Design review of a minibinder against glycosyl transferase group 1 from Alphaproteobacteria

Target sequence: MRRKRIVVIASLTRSLVNFRLELLKAMVAAGHEVIALAPDNDGQAIARLGAIGVSFQQIPMARTGTNPLADLRTLKTLYRLMRRLAPDIVLPYTMKPIIYGGLAARLAGVPRRFALFTGFGFIFSGSVTGLRATVLRRLSIGLYRSALKGCEAVFAYNEADALDIRRHRMVSATTPVIKVAGSGVDLTLFAASRPPPGPPIFLLIARLLREKGIAEFAAAARILKAKHRTARFQILGPFDPSPLSISKAEMDQWTREGAVEYLGETHDVSPYLTASTVFVLPSYYREGIPRSALEALSTGRPIITTNAPGCQETVVDGENGFRVEPRDVNALAAAQRAFLEDEELAAKMGANSRKLAEERFDVHKVNHTLLEAMGL

Starting binder sequence: DEDIEEIKRRLGRLETLALQAFNFVINYSAYSSGYAPSSSKYYYSEEDAEVAVYAEDGEEAAEAFEKLGR

Predicted complex (target, then binder):
């Protein structure tokens, strides 16, 4: 067995715990030295990493837009760190770590370099349009090409992202682009259960951005409650003070109308999933694969989502749920109505959701694919 | 310093300029598009976490951009 020094680079320390913890544990369990790099000093997250045998070093990530030397100083610091650590493997994930970490690792001569693309959502978001979006995309593509020159392989969460990596030549034609099924989900933590008896409960879990389809969910709820008064439509997630976010006034109005129930936010969604009948994410935000949808699959809940990349990966249409066109309130209502009109459908489709999670989205299977591709 | 100059020599001119602009462009684009910094430690998706980080940095970038426009 060859012990490796593995450097993992994130843009946010909390993401190492929230999305990568099982991957990091698997690396350590295989006998490797794992060093996590991120720019913020999150004491609780760092303690969690230490408890699983992962060391942490804080890194700079440039924060000001008017100081062009700050970007080069960030790169310098990472370059010197890569030379000092002399890692066998570097695995940056998300845009800034891939660009800065990838460039630093390439310049420092790190022998085996990878990248994990967890999504291109922001770059291809409907909120970034016109000339600005074109400039951002072209600039990002050029930097990806530079950072990933000579890398051994890259990972992507869905077909559309893998295709875009190829289409934009972010890596050479001979470099593998390996699809992995998102972050995976812990099948034990999100244990399967039967949907509860009684009137159906439709649950949406998301940060309350308009792009998650919150308004469409509320509009569909209004339509359905005209004839299905006992059906419940629940929303779980944080407000933000952003014009892209659902306002408190909007949510209060929907709640007053009796269309939806707002449940607040939580760090533990499992009880809410267990209490729900159907998980609904009518998002038109391009994501890698939404983590909350994977958690719903594992819990054994049917999924109603859209054809958006990432979202569509969680549904085999008509088997474990339905895919609808984004922003189509009537299509969303029709998909939800199927569960109101057939008492057995949620249990049947929910069983198919759990089977899909076990076959494709088990965190240990996802991580095995990553480790195998990196020769770990 | 010497390491910065070595890095500039090993990168091409276009790559250096692109890198120097990148942090500003992505952060400003997130903020100016209306994404907000996150006050929550729990993220229901990886993309939510990433755009929140960019929006936080983008407040500084937007302020600096307005000053340069004068």
């Amino acid at each position: 067995m060859r012990r490796k020094r593995i450097v993992v680079i994130a843009s946010l320390t909390r993401s190492l715990v929230n999305f990568r913890l099982e991957l990091l544990k698997a690396m350590v369990a295989a006998g490797h030295e794992v060093i996590a790099l991120a720019p913020d000093n999150d004491g609780q997250a760092i303690a969690r990493l230490g408890a699983i045998g992962v060391s942490f070093q804080q890194i700079p990530m440039a924060r000001t837009g008017t100081n062009p030397l700050a970007d080069l100083r960030t790169l310098k610091t990472l370059y010197r760190l890569m030379r000092r650590l002399a890692p066998d493997i570097v695995l940056p994930y998300t845009m800034k770590p891939i660009i800065y970490g990838g460039l630093a690792a390439r310049l420092a001569g790190v022998p085996r370099r990878f990248a994990l693309f967890t999504g291109f959502g922001f770059i291809f978001s409907g909120s970034v349009t016109g000339l600005r979006a074109t400039v951002l995309r072209r600039l990002s593509i050029g930097l990806y090409r530079s950072a990933l020159k000579g890398c051994e392989a890259v990972f992507a969460y869905n077909e559309a992202d893998a295709l875009d990596i190829r289409r934009h030549r972010m890596v050479s034609a001979t470099t593998p682009v390996i699809k992995v099924a998102g972050s995976g989900v812990d099948l034990t933590l999100f244990a399967a259960s039967r949907p509860p008896p009684g009137p159906p409960i439709f649950l949406l879990i998301a940060r309350l951005l308009r792009e998650k389809g919150i308004a469409e969910f509320a509009a569909a709820a209004r339509i359905l409650k005209a004839k299905h008064r006992t059906a419940r439509f629940q929303i779980l997630g944080p407000f933000d003070p952003s014009p892209l976010s659902i306002s408190k006034a909007e949510m209060d109005q929907w709640t007053r109308e009796g269309a939806v129930e707002y449940l607040g936010e939580t760090h533990d969604v499992s009880p809410y999933l267990t209490a729900s009948t159907v998980f609904v994410l009518p998002s038109y935000y391009r994501e890698g694969i939404p983590r909350s949808a994977l958690e719903a699959l594992s819990t054994g809940r049917p999924i109603i989502t859209t054809n958006a990349p990432g979202c569509q990966e969680t549904v085999v249409d008509g088997e474990n749920g339905f895919r609808v066109e984004p922003r189509d309130v009537n299509a969303l209502a029709a998909a939800q109505r199927a569960f109101l009109e057939d008492e057995e459908l949620a249990a049947k489709m929910g069983a198919n959701s759990r089977k899909l999670a076990e076959e494709r989205f088990d965190v240990h299977k996802v991580n095995h694919t990553l480790l195998e591709a990196m020769g770990l | 310093d010497e390491d910065i100059e070595e890095i500039k020599r090993r990168l091409g001119r276009l790559e250096t300029l692109a890198l120097q602009a990148f942090n500003f462009v992505i952060n400003y684009s997130a903020y100016s598009s209306g994404y907000a910094p996150s006050s929550s430690k729990y993220y229901y998706s990886e993309e939510d976490a990433e755009v929140a980080v960019y929006a936080e940095d983008g407040e500084e970038a937007a302020e600096a951009f307005e000053k340069l426009g004068r």

Every structure and every effect on binding described here comes from computation, not experiment.

The first variant has arginine in place of binder Phe22, a second-helix residue lying against the target's Met95, Lys96, Ile99, Tyr100 and Leu143. Its predicted engagement with the target fades sharply. No reliable bound arrangement emerges, probably because a positive charge suits this largely nonpolar pocket poorly. The starting sequence remains the working design.

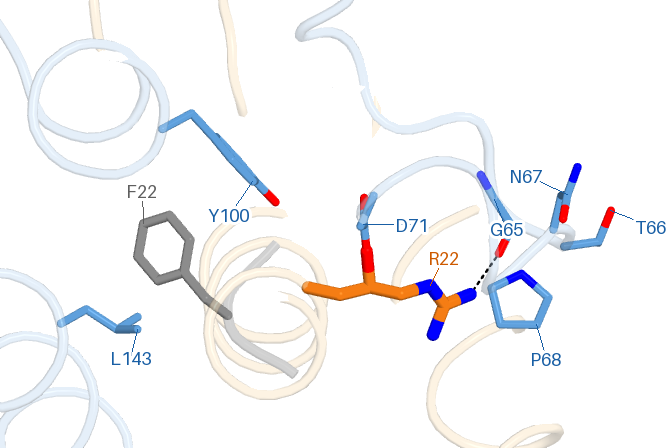
Arginine in place of Phe22 near target Asp71, Tyr100 and Leu143, with the old side chain gray, the new one orange and target residues blue. Only one of the repeated predictions is pictured each time, with dashes for its possible hydrogen bonds; the text goes by what most predictions agree on, which may be fewer bonds.

The next variant has tyrosine in place of binder Leu19, which touches target Leu75, Tyr100, Leu103 and Leu143, and isoleucine in place of third-helix Glu46, which pairs with target Arg20 and hydrogen-bonds to Tyr157. The predicted outcome is a large loss. The model cannot place this binder with confidence. Crowding at position 19 or the removal of polar bonds at 46 could be responsible, and neither substitution is kept.

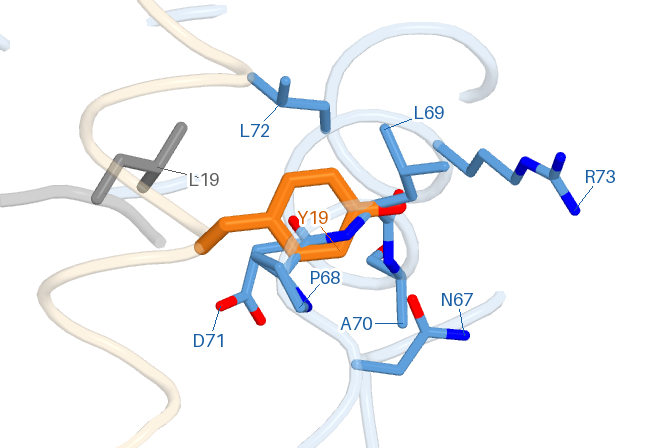
Tyrosine in place of Leu19, overlaid on the earlier pose, near target Pro68, Asp71 and Leu72.

Phenylalanine in place of binder Ser29 comes with alanine in place of loop residue Pro37. The serine only grazes target Phe122, Val128, Arg132 and Leu136, and the proline skims Arg207 and Asp240. The modelled interaction keeps about the strength of the working design. Phe29 rests on the serine's neighbors and Ala133, but binder Ala36 loses its backbone hydrogen bond to target Arg207. Gains and losses may cancel, and the pair is set aside.

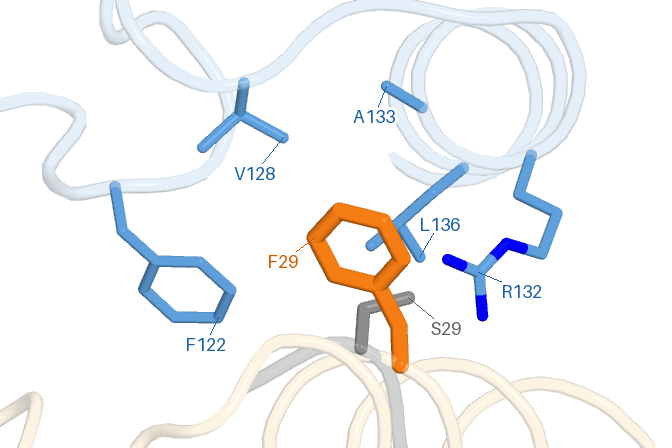
Phenylalanine in place of Ser29, with target Phe122, Val128, Arg132, Ala133 and Leu136.

Another variant has proline in place of binder Tyr43, a loop residue touching target Leu12, and glutamine in place of third-helix Asp57, which forms salt bridges with target Arg63 and Lys96. Once both are in the sequence, predicted affinity is higher. Pro43 lies against target Asn18 and Phe19, Gln57 hydrogen-bonds to Lys96, and binder Lys41 no longer sits near the like charge of target Arg14. A reseated loop may outweigh the lost salt bridges, though neither substitution is tested alone. This becomes the working design.

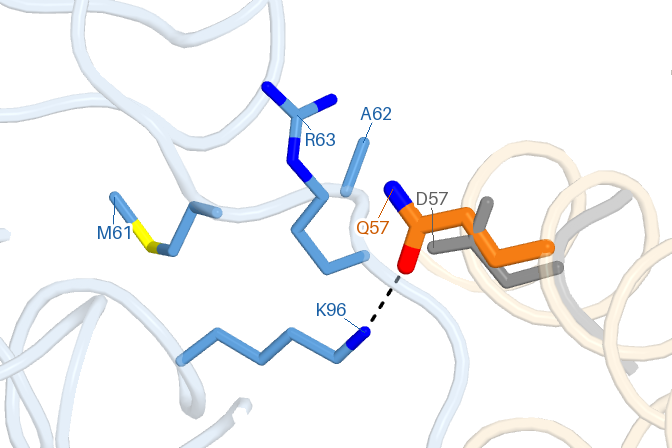
Glutamine in place of Asp57, with target Met61, Ala62, Arg63 and Lys96.

In the binder's third helix, histidine goes in place of Ala61, which has no consistent target contact, and leucine in place of Ala64, which touches target Thr66. Swapped into the working design, they are predicted to impair binding severely. No dependable complex results, perhaps because the neighboring target loop leaves little room for larger side chains. Both alanines stay.

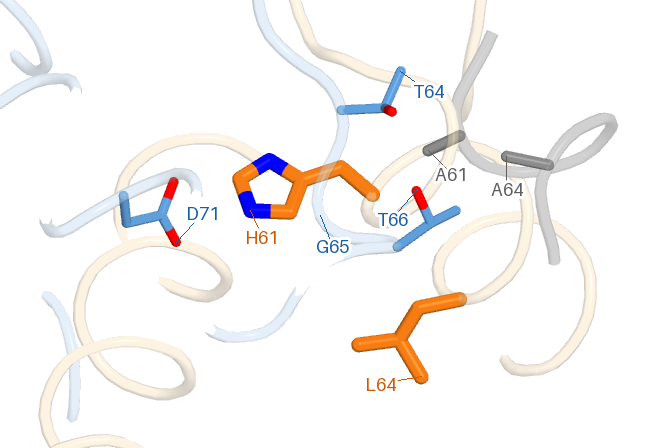
Histidine and leucine in place of Ala61 and Ala64, overlaid on the earlier pose, near target Thr64, Gly65 and Thr66.

The binder's first helix is altered by glutamate in place of Asp3, which touches target Lys76 and forms a salt bridge with Arg80. Its modelled grip on the target tightens. Glu3 preserves both contacts and also lies against Arg80, while binder Leu11 slips off target Leu107. The extra methylene probably lets the acid meet this basic patch more comfortably. The substitution is carried forward.

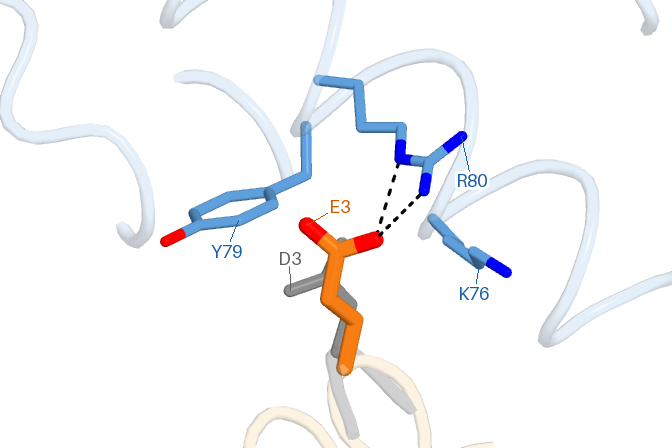
Glutamate in place of Asp3, with target Lys76, Tyr79 and Arg80.

Arginine in place of that Glu3, the partner of target Arg80, is combined with glutamate in place of binder Ala61, which now touches target Gly65. Engagement is expected to fall steeply. The binder's position becomes uncertain. Arg3 would plausibly be repelled by Lys76 and Arg80, and Glu61 might crowd the target loop, but their effects cannot be separated. The working design is unchanged.

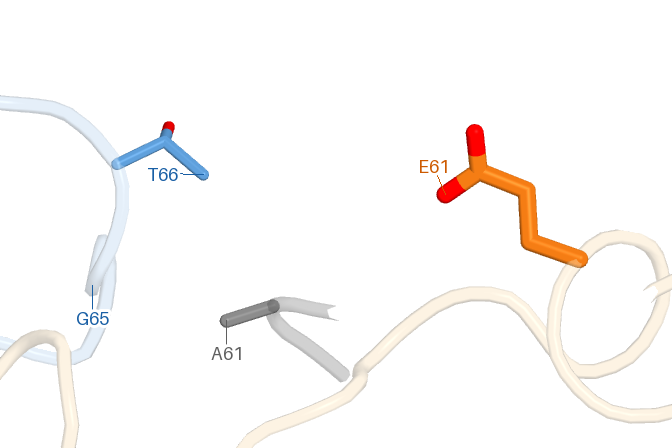
Glutamate in place of Ala61, overlaid on the earlier pose, with target Gly65 and Thr66.

The binder's second helix receives methionine in place of Gln20, which touches target Pro68 and Leu72, and valine in place of Ile26, which touches target Met95, Phe122 and Leu136. The computed outcome is an improvement. Met20 keeps the same partners, while Val26 holds Met95, gains Lys96 and leaves the other two. Methionine may suit its nonpolar neighbors better than an amide does, or the smaller valine may ease the helix's fit. Both join the working design.

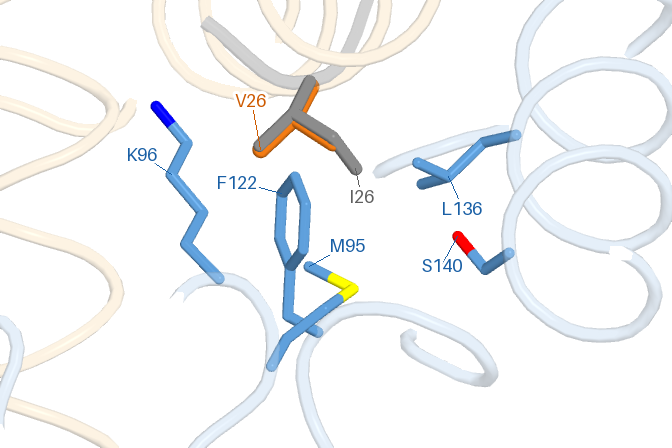
Valine in place of Ile26, with target Met95, Lys96, Phe122 and Leu136.

Phenylalanine in place of binder Tyr44, a loop residue on target Ile205, Gly237 and Pro238, accompanies glutamate in place of third-helix Ala49, which just brushes target Leu12. The predicted interaction gains strength over the working design. Phe44 lies on Ile205, Ala206, Arg207 and Pro238 and makes a backbone hydrogen bond with Arg291. Glu49 forms a salt bridge with target Arg14 and a hydrogen bond with Asn18. A better-seated ring and the new charge pair could each contribute, and both are adopted.

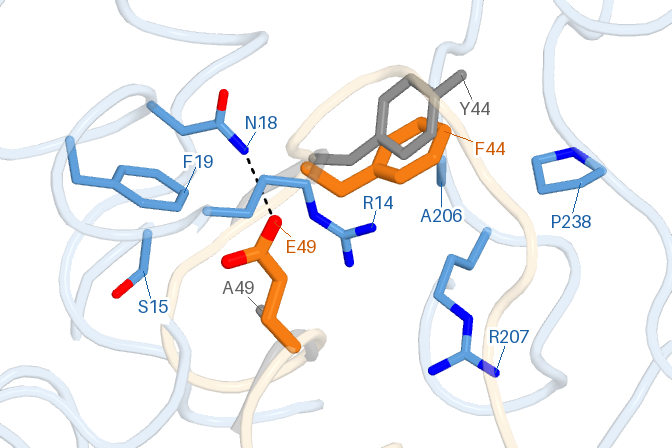
Phenylalanine in place of Tyr44 and glutamate in place of Ala49, with target Arg14, Asn18, Ala206, Arg207 and Pro238.

Isoleucine goes in place of binder Val51, a third-helix residue touching target Phe122. With it in the sequence, expected affinity is essentially unchanged. Ile51 meets the same ring and finds no new partner, so the added carbon seems to offer little. Valine is retained.

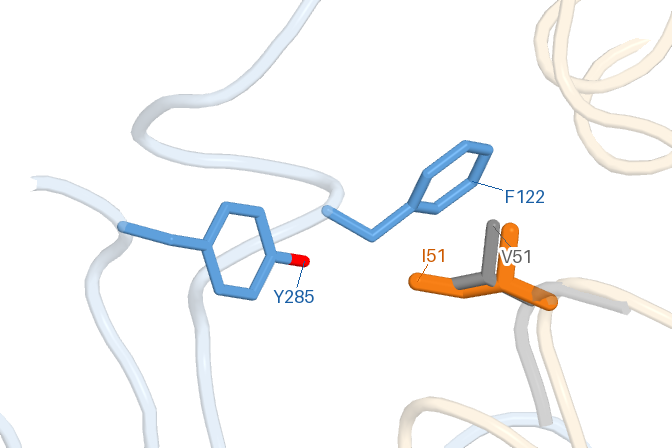
Isoleucine in place of Val51, with target Phe122 and Tyr285.

The binder's long loop takes arginine in place of Tyr35, which touches target Phe122, Ser127 and Leu244, and proline in place of Phe44, the ring on target Ile205, Ala206, Arg207 and Pro238. Together they greatly impair modelled binding. Arg35 trades its packing for a salt bridge with target Glu211. Pro44 touches only Arg207, and the backbone bond to Arg291 disappears. The new charge pair apparently cannot make up for the lost aromatic contacts, so neither substitution is kept.

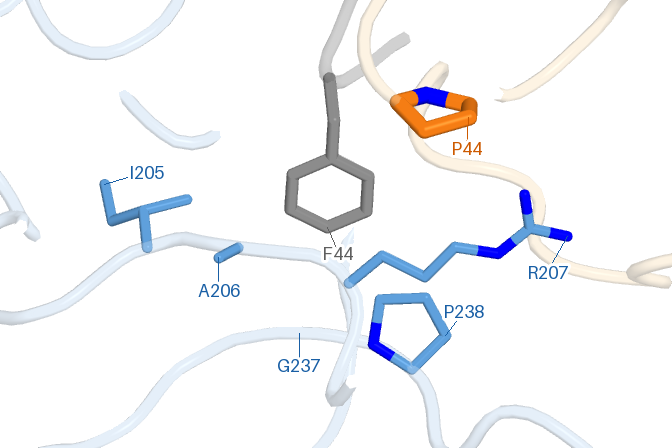
Proline in place of Phe44, with target Ile205, Ala206, Arg207, Gly237 and Pro238.

The binder is next altered by lysine in place of Phe22, in the target pocket around Met95, Ile99 and Tyr100, and isoleucine in place of Tyr35, beside target Phe122 and Leu244. Its predicted grip loosens drastically. No convincing bound structure is found. This fits the result for arginine at 22 and suggests that the pocket disfavors positive charge, although Ile35 may also contribute. Both aromatic residues remain.

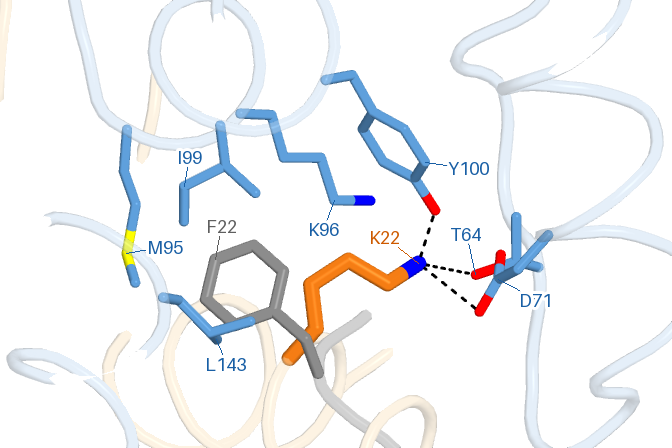
Lysine in place of Phe22, with target Met95, Lys96, Ile99, Tyr100 and Leu143.

Methionine goes in place of binder Gly34, a loop residue whose backbone hydrogen-bonds to target Ser242. The variant's predicted engagement weakens. Met34 touches target Pro243, but the Ser242 bond is lost and neighboring Tyr35 leaves target Leu244. Glycine probably permits a backbone shape that a side chain disturbs, and it stays.

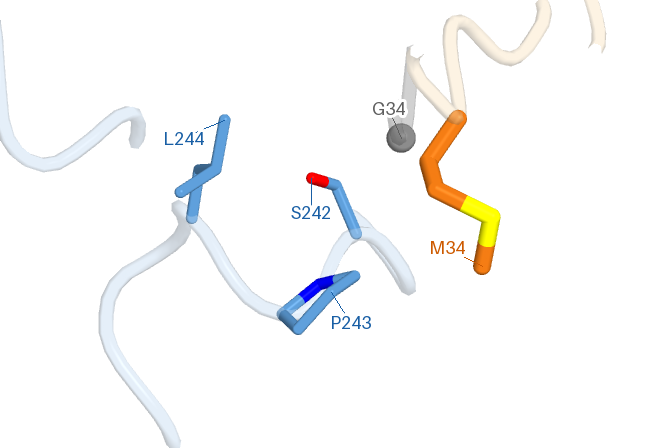
Methionine in place of Gly34, with target Ser242, Pro243 and Leu244.

Isoleucine goes in place of binder Leu11, a first-helix residue now back against target Leu107. The computed outcome is no appreciable change. Ile11 makes the same contact, suggesting that either nonpolar shape will serve. Leucine is retained.

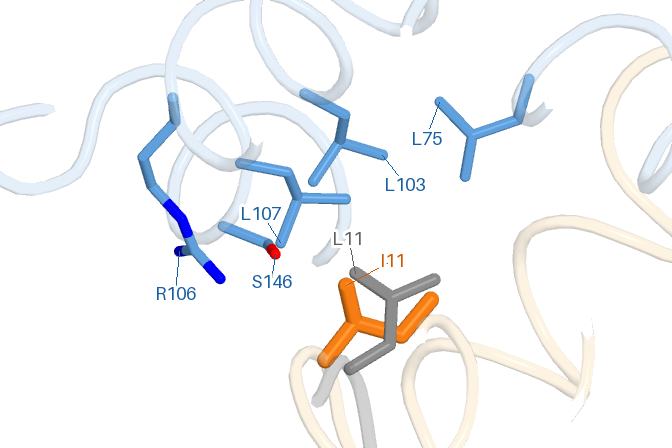
Isoleucine in place of Leu11, with target Leu75, Leu103, Arg106, Leu107 and Ser146.

The best design overall carries Glu3, Met20, Val26, Pro43, Phe44, Glu49 and Gln57. It is predicted to bind far better than the starting binder, with a confidently modelled interface.

Final binder sequence: DEEIEEIKRRLGRLETLALMAFNFVVNYSAYSSGYAPSSSKYPFSEEDEEVAVYAEQGEEAAEAFEKLGR

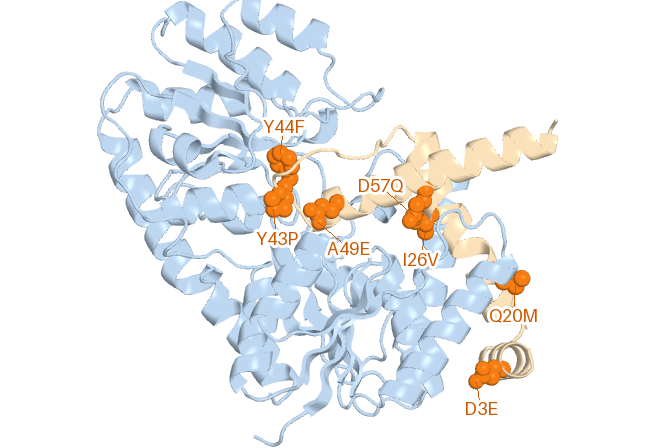
The whole final complex, with the target pale blue, the binder pale orange and side chains that differ from the start as orange spheres.

For this target, the predictions favor a nonpolar face on the binder's second helix. Phe22 fills the pocket formed by target Met95, Ile99, Tyr100 and Leu143, supported by binder Leu19, Met20 and Val26. In the loop, they favor glycine at 34 and aromatic rings at 35 and 44, facing target Phe122 and Pro238 respectively. They also favor glutamates opposite the target's arginines, with binder Glu3 at Arg80, Glu46 at Arg20 and Glu49 at Arg14. Apart from positions 3, 22 and 34, these preferences rest on modelled contacts and paired substitutions.

The predictions argue most clearly against positive charge at binder position 22, and also against methionine at 34. More tentatively, they discourage reversing the charge at 3, removing the acid at 46 or the loop's rings, and enlarging residues 19, 61 or 64. Isoleucine at 11 or 51 appears tolerated but brings no predicted benefit.